The target was the UPF0102 protein DCZ12_08750 from a Gammaproteobacteria bacterium.

Target sequence: MLKAKTTTIGKQAEKVALHYLTQQGLTLESQNFHSRWGEIDLIMRDHNATLIFVEVRSRKKSRYGNAASSVNITKQQKLIKTALVYLQKFKSPPNTRFDVIAIDHHTGDDLNAHIQWIQNAFESQG

Starting minibinder sequence: QQLSAEEQRNFQAIMKLGSRLARLYKEGGSPEEIAATYKALLERLMENGIDPAEAEEFLQDVVEAIQD

A model of the two together, with the target as the first chain:
Amino acid sequence: MLKAKTTTIGKQAEKVALHYLTQQGLTLESQNFHSRWGEIDLIMRDHNATLIFVEVRSRKKSRYGNAASSVNITKQQKLIKTALVYLQKFKSPPNTRFDVIAIDHHTGDDLNAHIQWIQNAFESQG
Amino acid sequence: QQLSAEEQRNFQAIMKLGSRLARLYKEGGSPEEIAATYKALLERLMENGIDPAEAEEFLQDVVEAIQD
């Protein structure tokens, strides 16, 4: 089977994000959690036991027009549903939050170019 | 930035309602409490733009997951 370069880059971005968040003091609770309604890349926990749902984004190319707005709304709805499925195992709900890790590949080299941690991010279109 | 903060609060409200629903099912809450919590959760999902039929289907999956 030939190498799946896109898959390898996606796994690298997730590893970079996990490493970065761990260095920031967060602890990994779950990775690549899947449900019928969607998936969550990383589920982390901070020192206050807040459960942080993390989406990892890699910005390699710009897409024109409406796709960005439609994708954001759809992703938020999928995140809400998938996070709710995940939380059903807890009797006492932890505090929760949604964060985004955006990794910028302007150089075209590897995934070490630039990391942006957007806390409390249900991103709005600016 | 204002829109992100409001959506984050709504996200947290949805998670809290879902946890309450799970507790009511697991601890034998009254049918009235279960129905009220289910309705509140459904309303919040629709406020986030989820189609009513999709929201109902999703919540049935949530209830099944609670009971497994």
């Amino acid at each position: 089977m030939l190498k799946a370069k896109t898959t390898t880059i996606g796994k690298q971005a997730e590893k970079v994000a996990l490493h970065y968040l761990t260095q920031q003091g967060l602890t990994l609770e779950s990775q690549n959690f899947h449900s019928r309604w969607g998936e969550i890349d990383l589920i982390m926990r901070d020192h206050n036991a807040t459960l942080i749902f993390v989406e990892v984004r890699s910005r390699k190319k710009s897409r024109y027009g409406n796709a960005a707005s439609s994708v954001n709304i759809t992703k938020q709805q999928k995140l809400i549903k998938t996070a709710l499925v995940y939380l059903q195992k807890f009797k006492s709900p932890p505090n929760t939050r949604f964060d985004v890790i955006a990794i910028d590949h302007h150089t075209g080299d590897d995934l070490n170019a630039h990391i942006q941690w957007i806390q409390n991010a249900f991103e709005s279109q600016g | 930035q204002q829109l992100s903060a409001e959506e984050q609060r709504n996200f947290q409200a949805i998670m809290k309602l879902g946890s309450r629903l799970a507790r009511l099912y697991k601890e034998g809450g009254s049918p009235e409490e279960i129905a009220a919590t289910y309705k509140a959760l459904l309303e919040r999902l629709m406020e986030n733009g989820i189609d009513p039929a999709e929201a109902e289907e999703f919540l049935q999956d949530v209830v099944e997951a609670i009971q497994d």

All structures and binding effects here were model predictions, and experiments might show something different.

The predicted binding outcome for Q8K, compared with the starting design, was a gain. In the binder's first helix, Gln8 had packed against target Asn120 and hydrogen-bonded to it, whereas lysine kept only the packing. Binder Ile14 also replaced Leu41 against target Leu84. These contacts did not readily explain the improvement, but the variant became the parent, the design on which further substitutions were made.

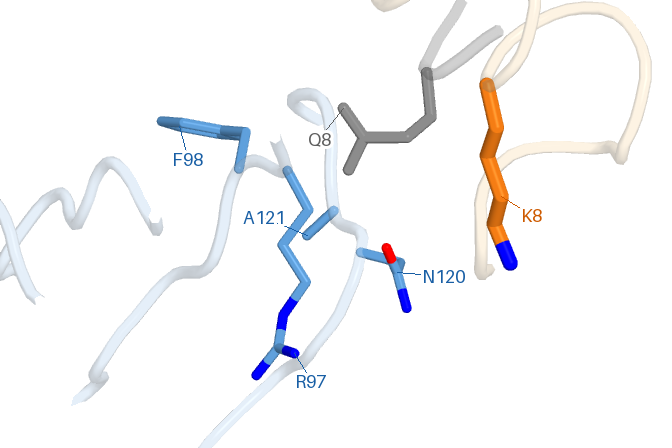
Q8K near target Phe98, Asn120 and Ala121, with the old side chain gray, the new one orange and target residues blue. Each close-up shows one of several predicted models, with close polar atoms joined by dashes; some don't hold up in repeat predictions, and the text doesn't count them.

As a result of R23Q, L45I and D61G, predicted affinity decreased. Binder Gln23 gained a hydrogen bond to the backbone of target Lys91, while Ile45 in helix 2 made no lasting contact. In helix 3, removing Asp61 cost a salt bridge to target Arg36 and a hydrogen bond to Trp37, and the binder shifted. Glycine can also destabilize a helix, although no single substitution could be blamed. The parent was kept.

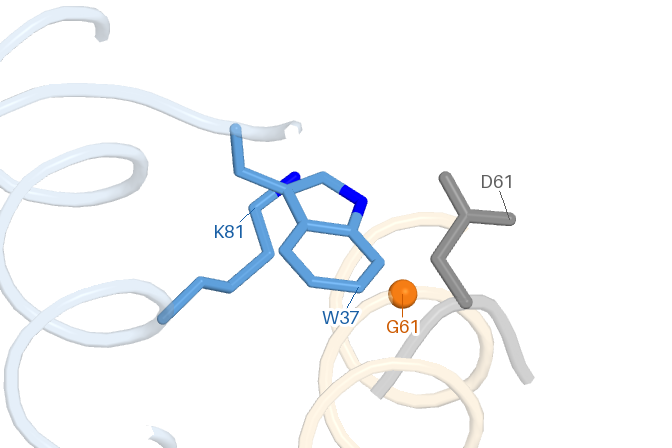
D61G beside target Trp37 and Lys81, with the old binder laid onto the new pose.

The modelled effect of F11I with F58E on affinity was strongly detrimental. Binder Ile11 still reached target Ile80 and Phe122. In helix 3, however, Phe58 had lain against target Trp37, Lys81, Leu84 and Val85, and glutamate traded this for a Lys81 salt bridge and contact with Gln77 in a shifted pose. Putting a charge on a largely nonpolar patch was a plausible cause. Neither substitution was retained.

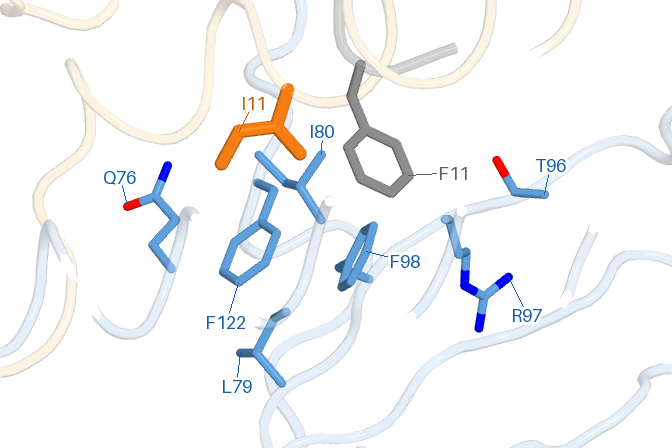
F11I among target Gln76, Ile80, Phe98 and Phe122.

Within the binder, S19T, A22I and F58V together increased predicted affinity. Thr19 rested on target Pro93, as serine had. Farther along helix 1, Ala22 had only grazed target Gln88, but the larger isoleucine reached Leu87, Gln88 and Pro93. Binder Val58 preserved the packing on target Trp37, Lys81 and Leu84, and the pose moved. The added nonpolar surface at position 22 may have helped, though it was not tested alone. All three were carried forward.

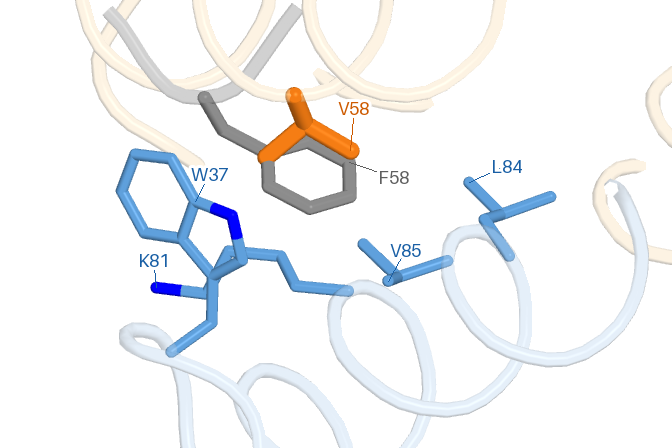
F58V beside target Trp37, Lys81, Leu84 and Val85.

For Q1R, the computed effect on binding was essentially null. The binder's first residue only brushed target Val71 and Asn72, whether glutamine or arginine, so the new charge apparently had little to engage. The parent stayed as it was.

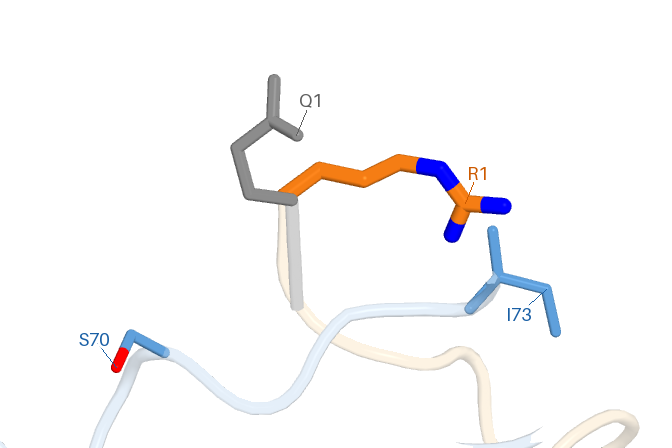
Q1R near target Ser70 and Ile73.

The variant with F11V and E27N was expected to bind more avidly than the parent. Binder Val11 gave up the contact that phenylalanine had made with target Gln76 but kept Ile80, Phe98 and Phe122, suggesting that this hydrophobic patch did not require an aromatic ring. Binder Met15 now reached Phe98 too. Binder Asn27 removed a negative charge while only skimming target Lys91 and Ser92. The pair shared the credit and entered the parent.

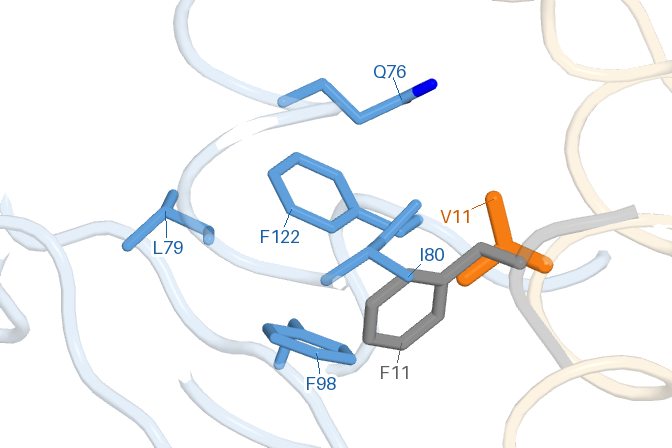
F11V among target Gln76, Ile80, Phe98 and Phe122.

Against this parent, the predicted outcome for R23Q with A65S was a wash. Replacing binder Arg23 removed a hydrogen bond to the backbone of target Pro93, while Ser65 in helix 3 added one to target Gln88 and kept alanine's packing there. The effects may have cancelled, or both may have been small. Neither substitution was kept.

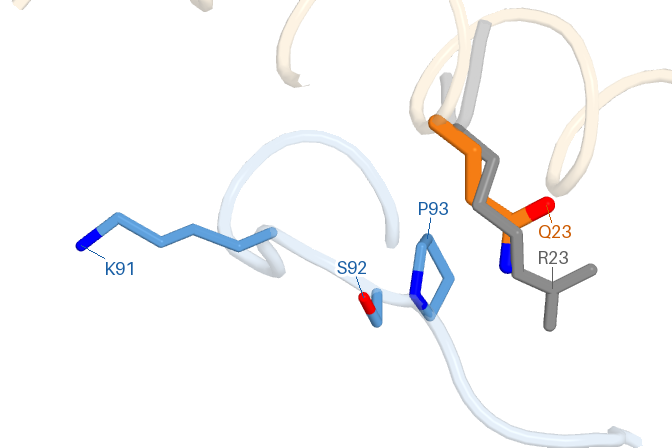
R23Q beside target Lys91, Ser92 and Pro93.

With E7H, modelled affinity held. Binder Glu7 in helix 1 had lacked a stable partner, and histidine formed a hydrogen bond to target Gln76. Such bonds can be worth little because they replace bonds to water, which may have applied here. The parent was unchanged.

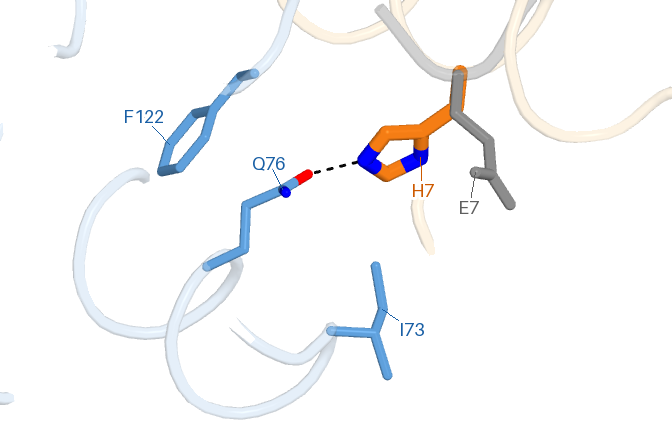
E7H near target Ile73, Gln76 and Phe122.

The predicted effect of K8Y with M15S was severely detrimental. Binder Tyr8 still lay against target Phe122 and Glu123, as lysine had, but without the positive charge. In the middle of helix 1, Met15 had packed against target Ala83, Leu84 and Phe98, and serine exchanged all of that for a hydrogen bond to Thr96. A short polar group probably filled this hydrophobic site poorly, although tyrosine could also have contributed. Both were discarded.

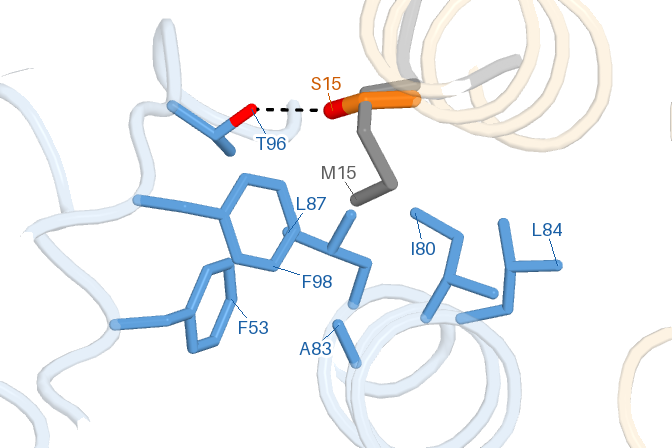
M15S among target Ala83, Leu84, Thr96 and Phe98.

The D61V substitution did not appreciably alter the binder's computed affinity. Aspartate's salt bridge to target Arg36 and hydrogen bond to Trp37 gave way to valine packing on Trp37 and Val85. Those polar contacts therefore seemed replaceable, at least by a side chain that still covered the tryptophan. The parent retained Asp61.

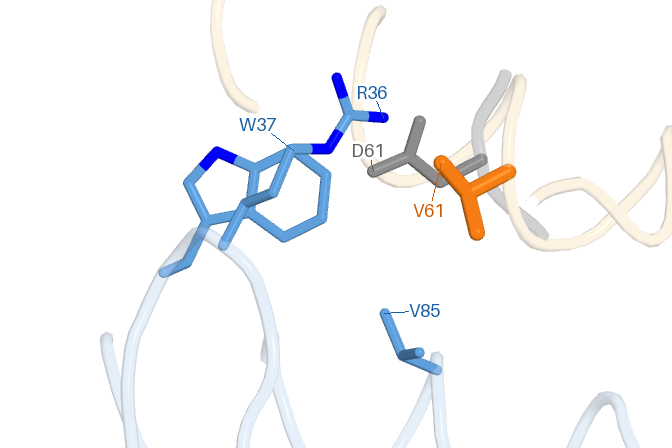
D61V beside target Arg36, Trp37 and Val85.

For Q2S with L3P, the predicted effect on binding was neutral. At the start of helix 1, position 2 remained on the fringe of the interface. Binder Leu3 had packed against target Gln76 and Phe122, whereas proline met Gln125. Proline is often tolerated in a helix's first turn, and this end of the binder appeared to matter little. Neither was carried forward.

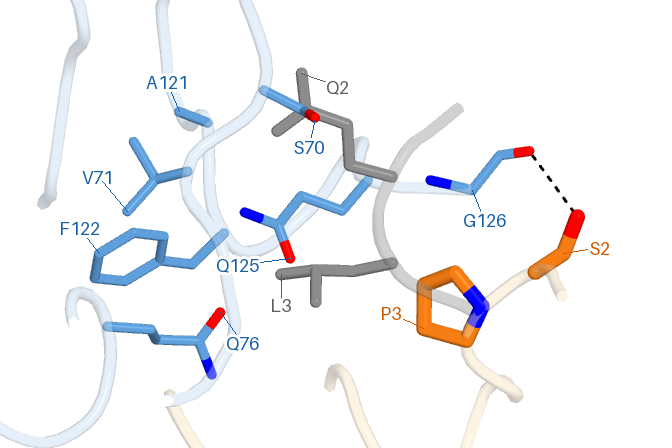
Q2S and L3P near target Ser70, Gln76, Phe122 and Gln125.

The R23K variant was expected to bind about as well as the parent. Lysine kept the positive charge but lost arginine's hydrogen bond to the backbone of target Pro93, making only glancing contact with that loop. Together with the neutral variant containing R23Q, this suggested that the bond contributed little. Arg23 stayed in the parent.

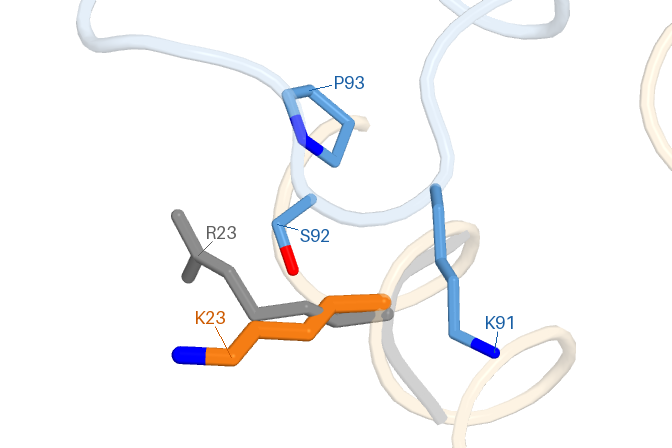
R23K beside target Lys91, Ser92 and Pro93.

Relative to the parent, the computed binding outcome for M15N was a loss. Methionine's packing on target Ala83, Leu84 and Phe98 disappeared, and asparagine scarcely reached Thr96 and Phe98. New contacts from binder Ile14, Leu45 and Val62 evidently did not compensate. Because this substitution came alone, it showed more directly than M15S that the position mattered, probably through its long nonpolar side chain. Methionine was retained.

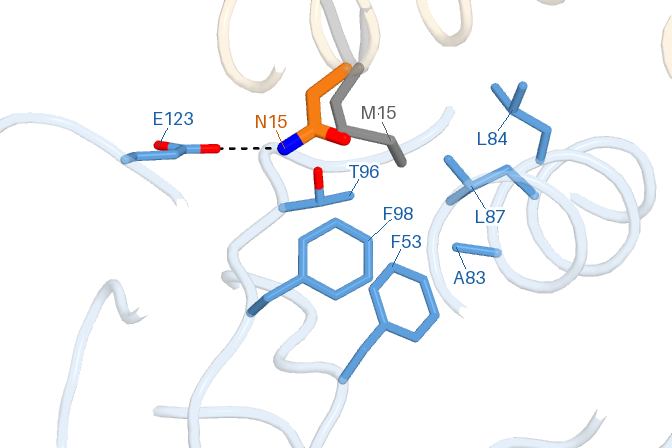
M15N among target Ala83, Leu84, Leu87, Thr96 and Phe98.

As a result of E7H and T19A, predicted affinity increased. Binder His7 again hydrogen-bonded to target Gln76 and now also lay against Glu123 and Ser124, while Ala19 kept threonine's contact with target Pro93. Elsewhere in helix 1, Ser4 hydrogen-bonded to target Glu123, Lys8 bonded to the backbone of target Asn120, and Met15 reached target Leu87. Since E7H alone had been neutral in the same parent, T19A appeared necessary for the gain, by itself or with histidine. Small, helix-favoring alanine may have let the helix seat better. This variant became the parent.

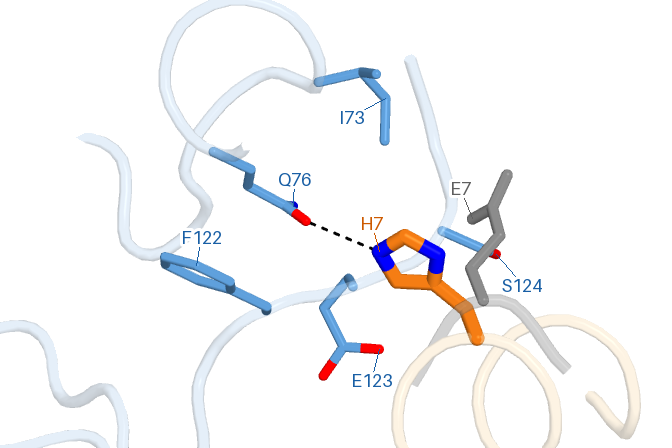
E7H near target Gln76, Phe122, Glu123 and Ser124.

For A19L with L45K, the modelled effect on binding was highly unfavorable. No reliable bound arrangement emerged, so there were no new contacts to interpret. Binder Ala19 had sat against target Pro93, where leucine may have been too bulky. Leu45 in helix 2 had only lightly touched target Ile80 and Leu84, but lysine might have brought charge near them or disturbed the binder's own core. The parent was kept.

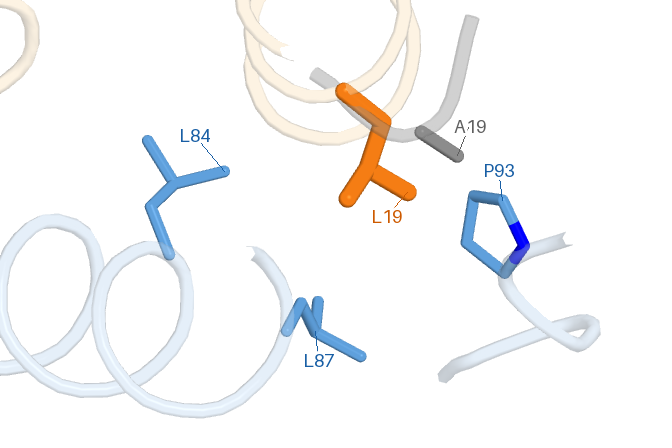
A19L near target Leu84, Leu87 and Pro93.

Within the binder, D61T left predicted affinity about where it was. Threonine gave up aspartate's salt bridge to target Arg36 and hydrogen bond to Trp37, packing against the tryptophan instead. Binder Glu54 picked up a hydrogen bond to that ring, and binder Lys26 gained one to the backbone of target Lys89. As with valine, the new contacts may have offset those lost. The parent kept Asp61.

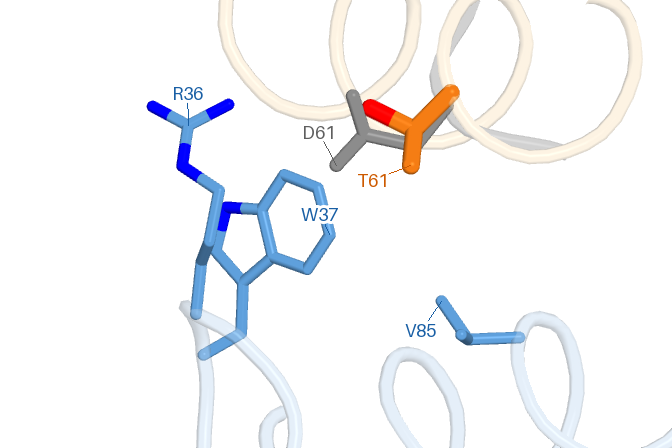
D61T beside target Arg36, Trp37 and Val85.

The V58N variant was expected to bind far less avidly than the parent. Binder Val58 had packed against target Trp37 and Lys81, and asparagine gained a hydrogen bond to Lys81 but left the tryptophan. The pose shifted, and the distant binder residues Ser4 and His7 lost their contacts with target Glu123. As asparagine is close to valine in size, polarity was the likelier problem, in keeping with the variant containing F58E. Val58 stayed.

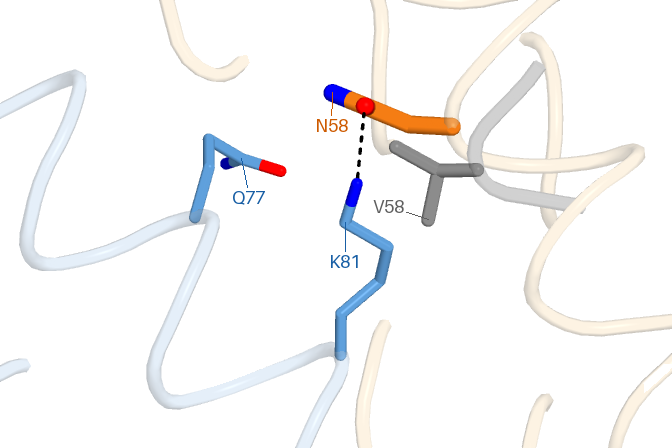
V58N beside target Gln77 and Lys81, with the old binder laid onto the new pose.

The best design overall carried E7H, Q8K, F11V, S19A, A22I, E27N and F58V relative to the starting minibinder. It was predicted to bind far better than the start, and its interface was modelled with confidence.

Final minibinder sequence: QQLSAEHKRNVQAIMKLGARLIRLYKNGGSPEEIAATYKALLERLMENGIDPAEAEEVLQDVVEAIQD

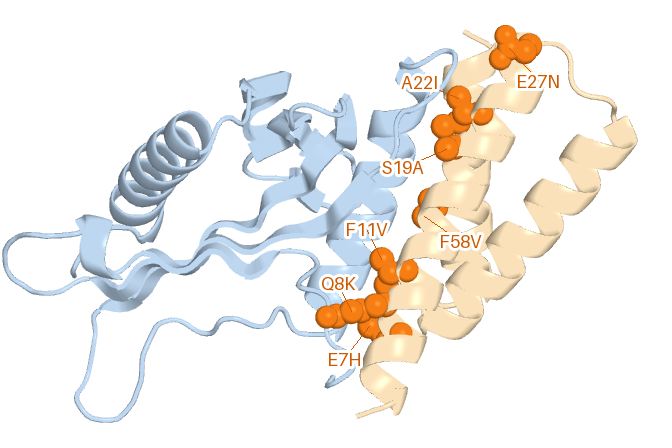
The whole final complex, with the target pale blue, the binder pale orange and the side chains that differ from the start as orange spheres.

Against this target, the predictions favored a nonpolar face along binder helix 1, with Val11 on target Ile80, Phe98 and Phe122, the long Met15 on target Ala83, Leu84, Leu87 and Phe98, and Ile22 on target Leu87, Gln88 and Pro93. They also favored a small residue at binder position 19, against target Pro93, and a hydrophobic one at position 58, against target Trp37 and Lys81. The evidence was firmest for positions 15 and 58, where substitutions were tested alone. Toward the edge, lysine was preferred to glutamine at binder position 8, and it ended in a salt bridge with target Glu123. Binder positions 1 to 3 and 23 were permissive, and position 61 accepted aspartate, valine or threonine, each engaging target Trp37. Glycine at 61, leucine at 19 and lysine at 45 remained suspect, though each came with other substitutions. Above all, the predictions disfavored polar side chains at 15 and 58, even when these formed a new hydrogen bond or salt bridge.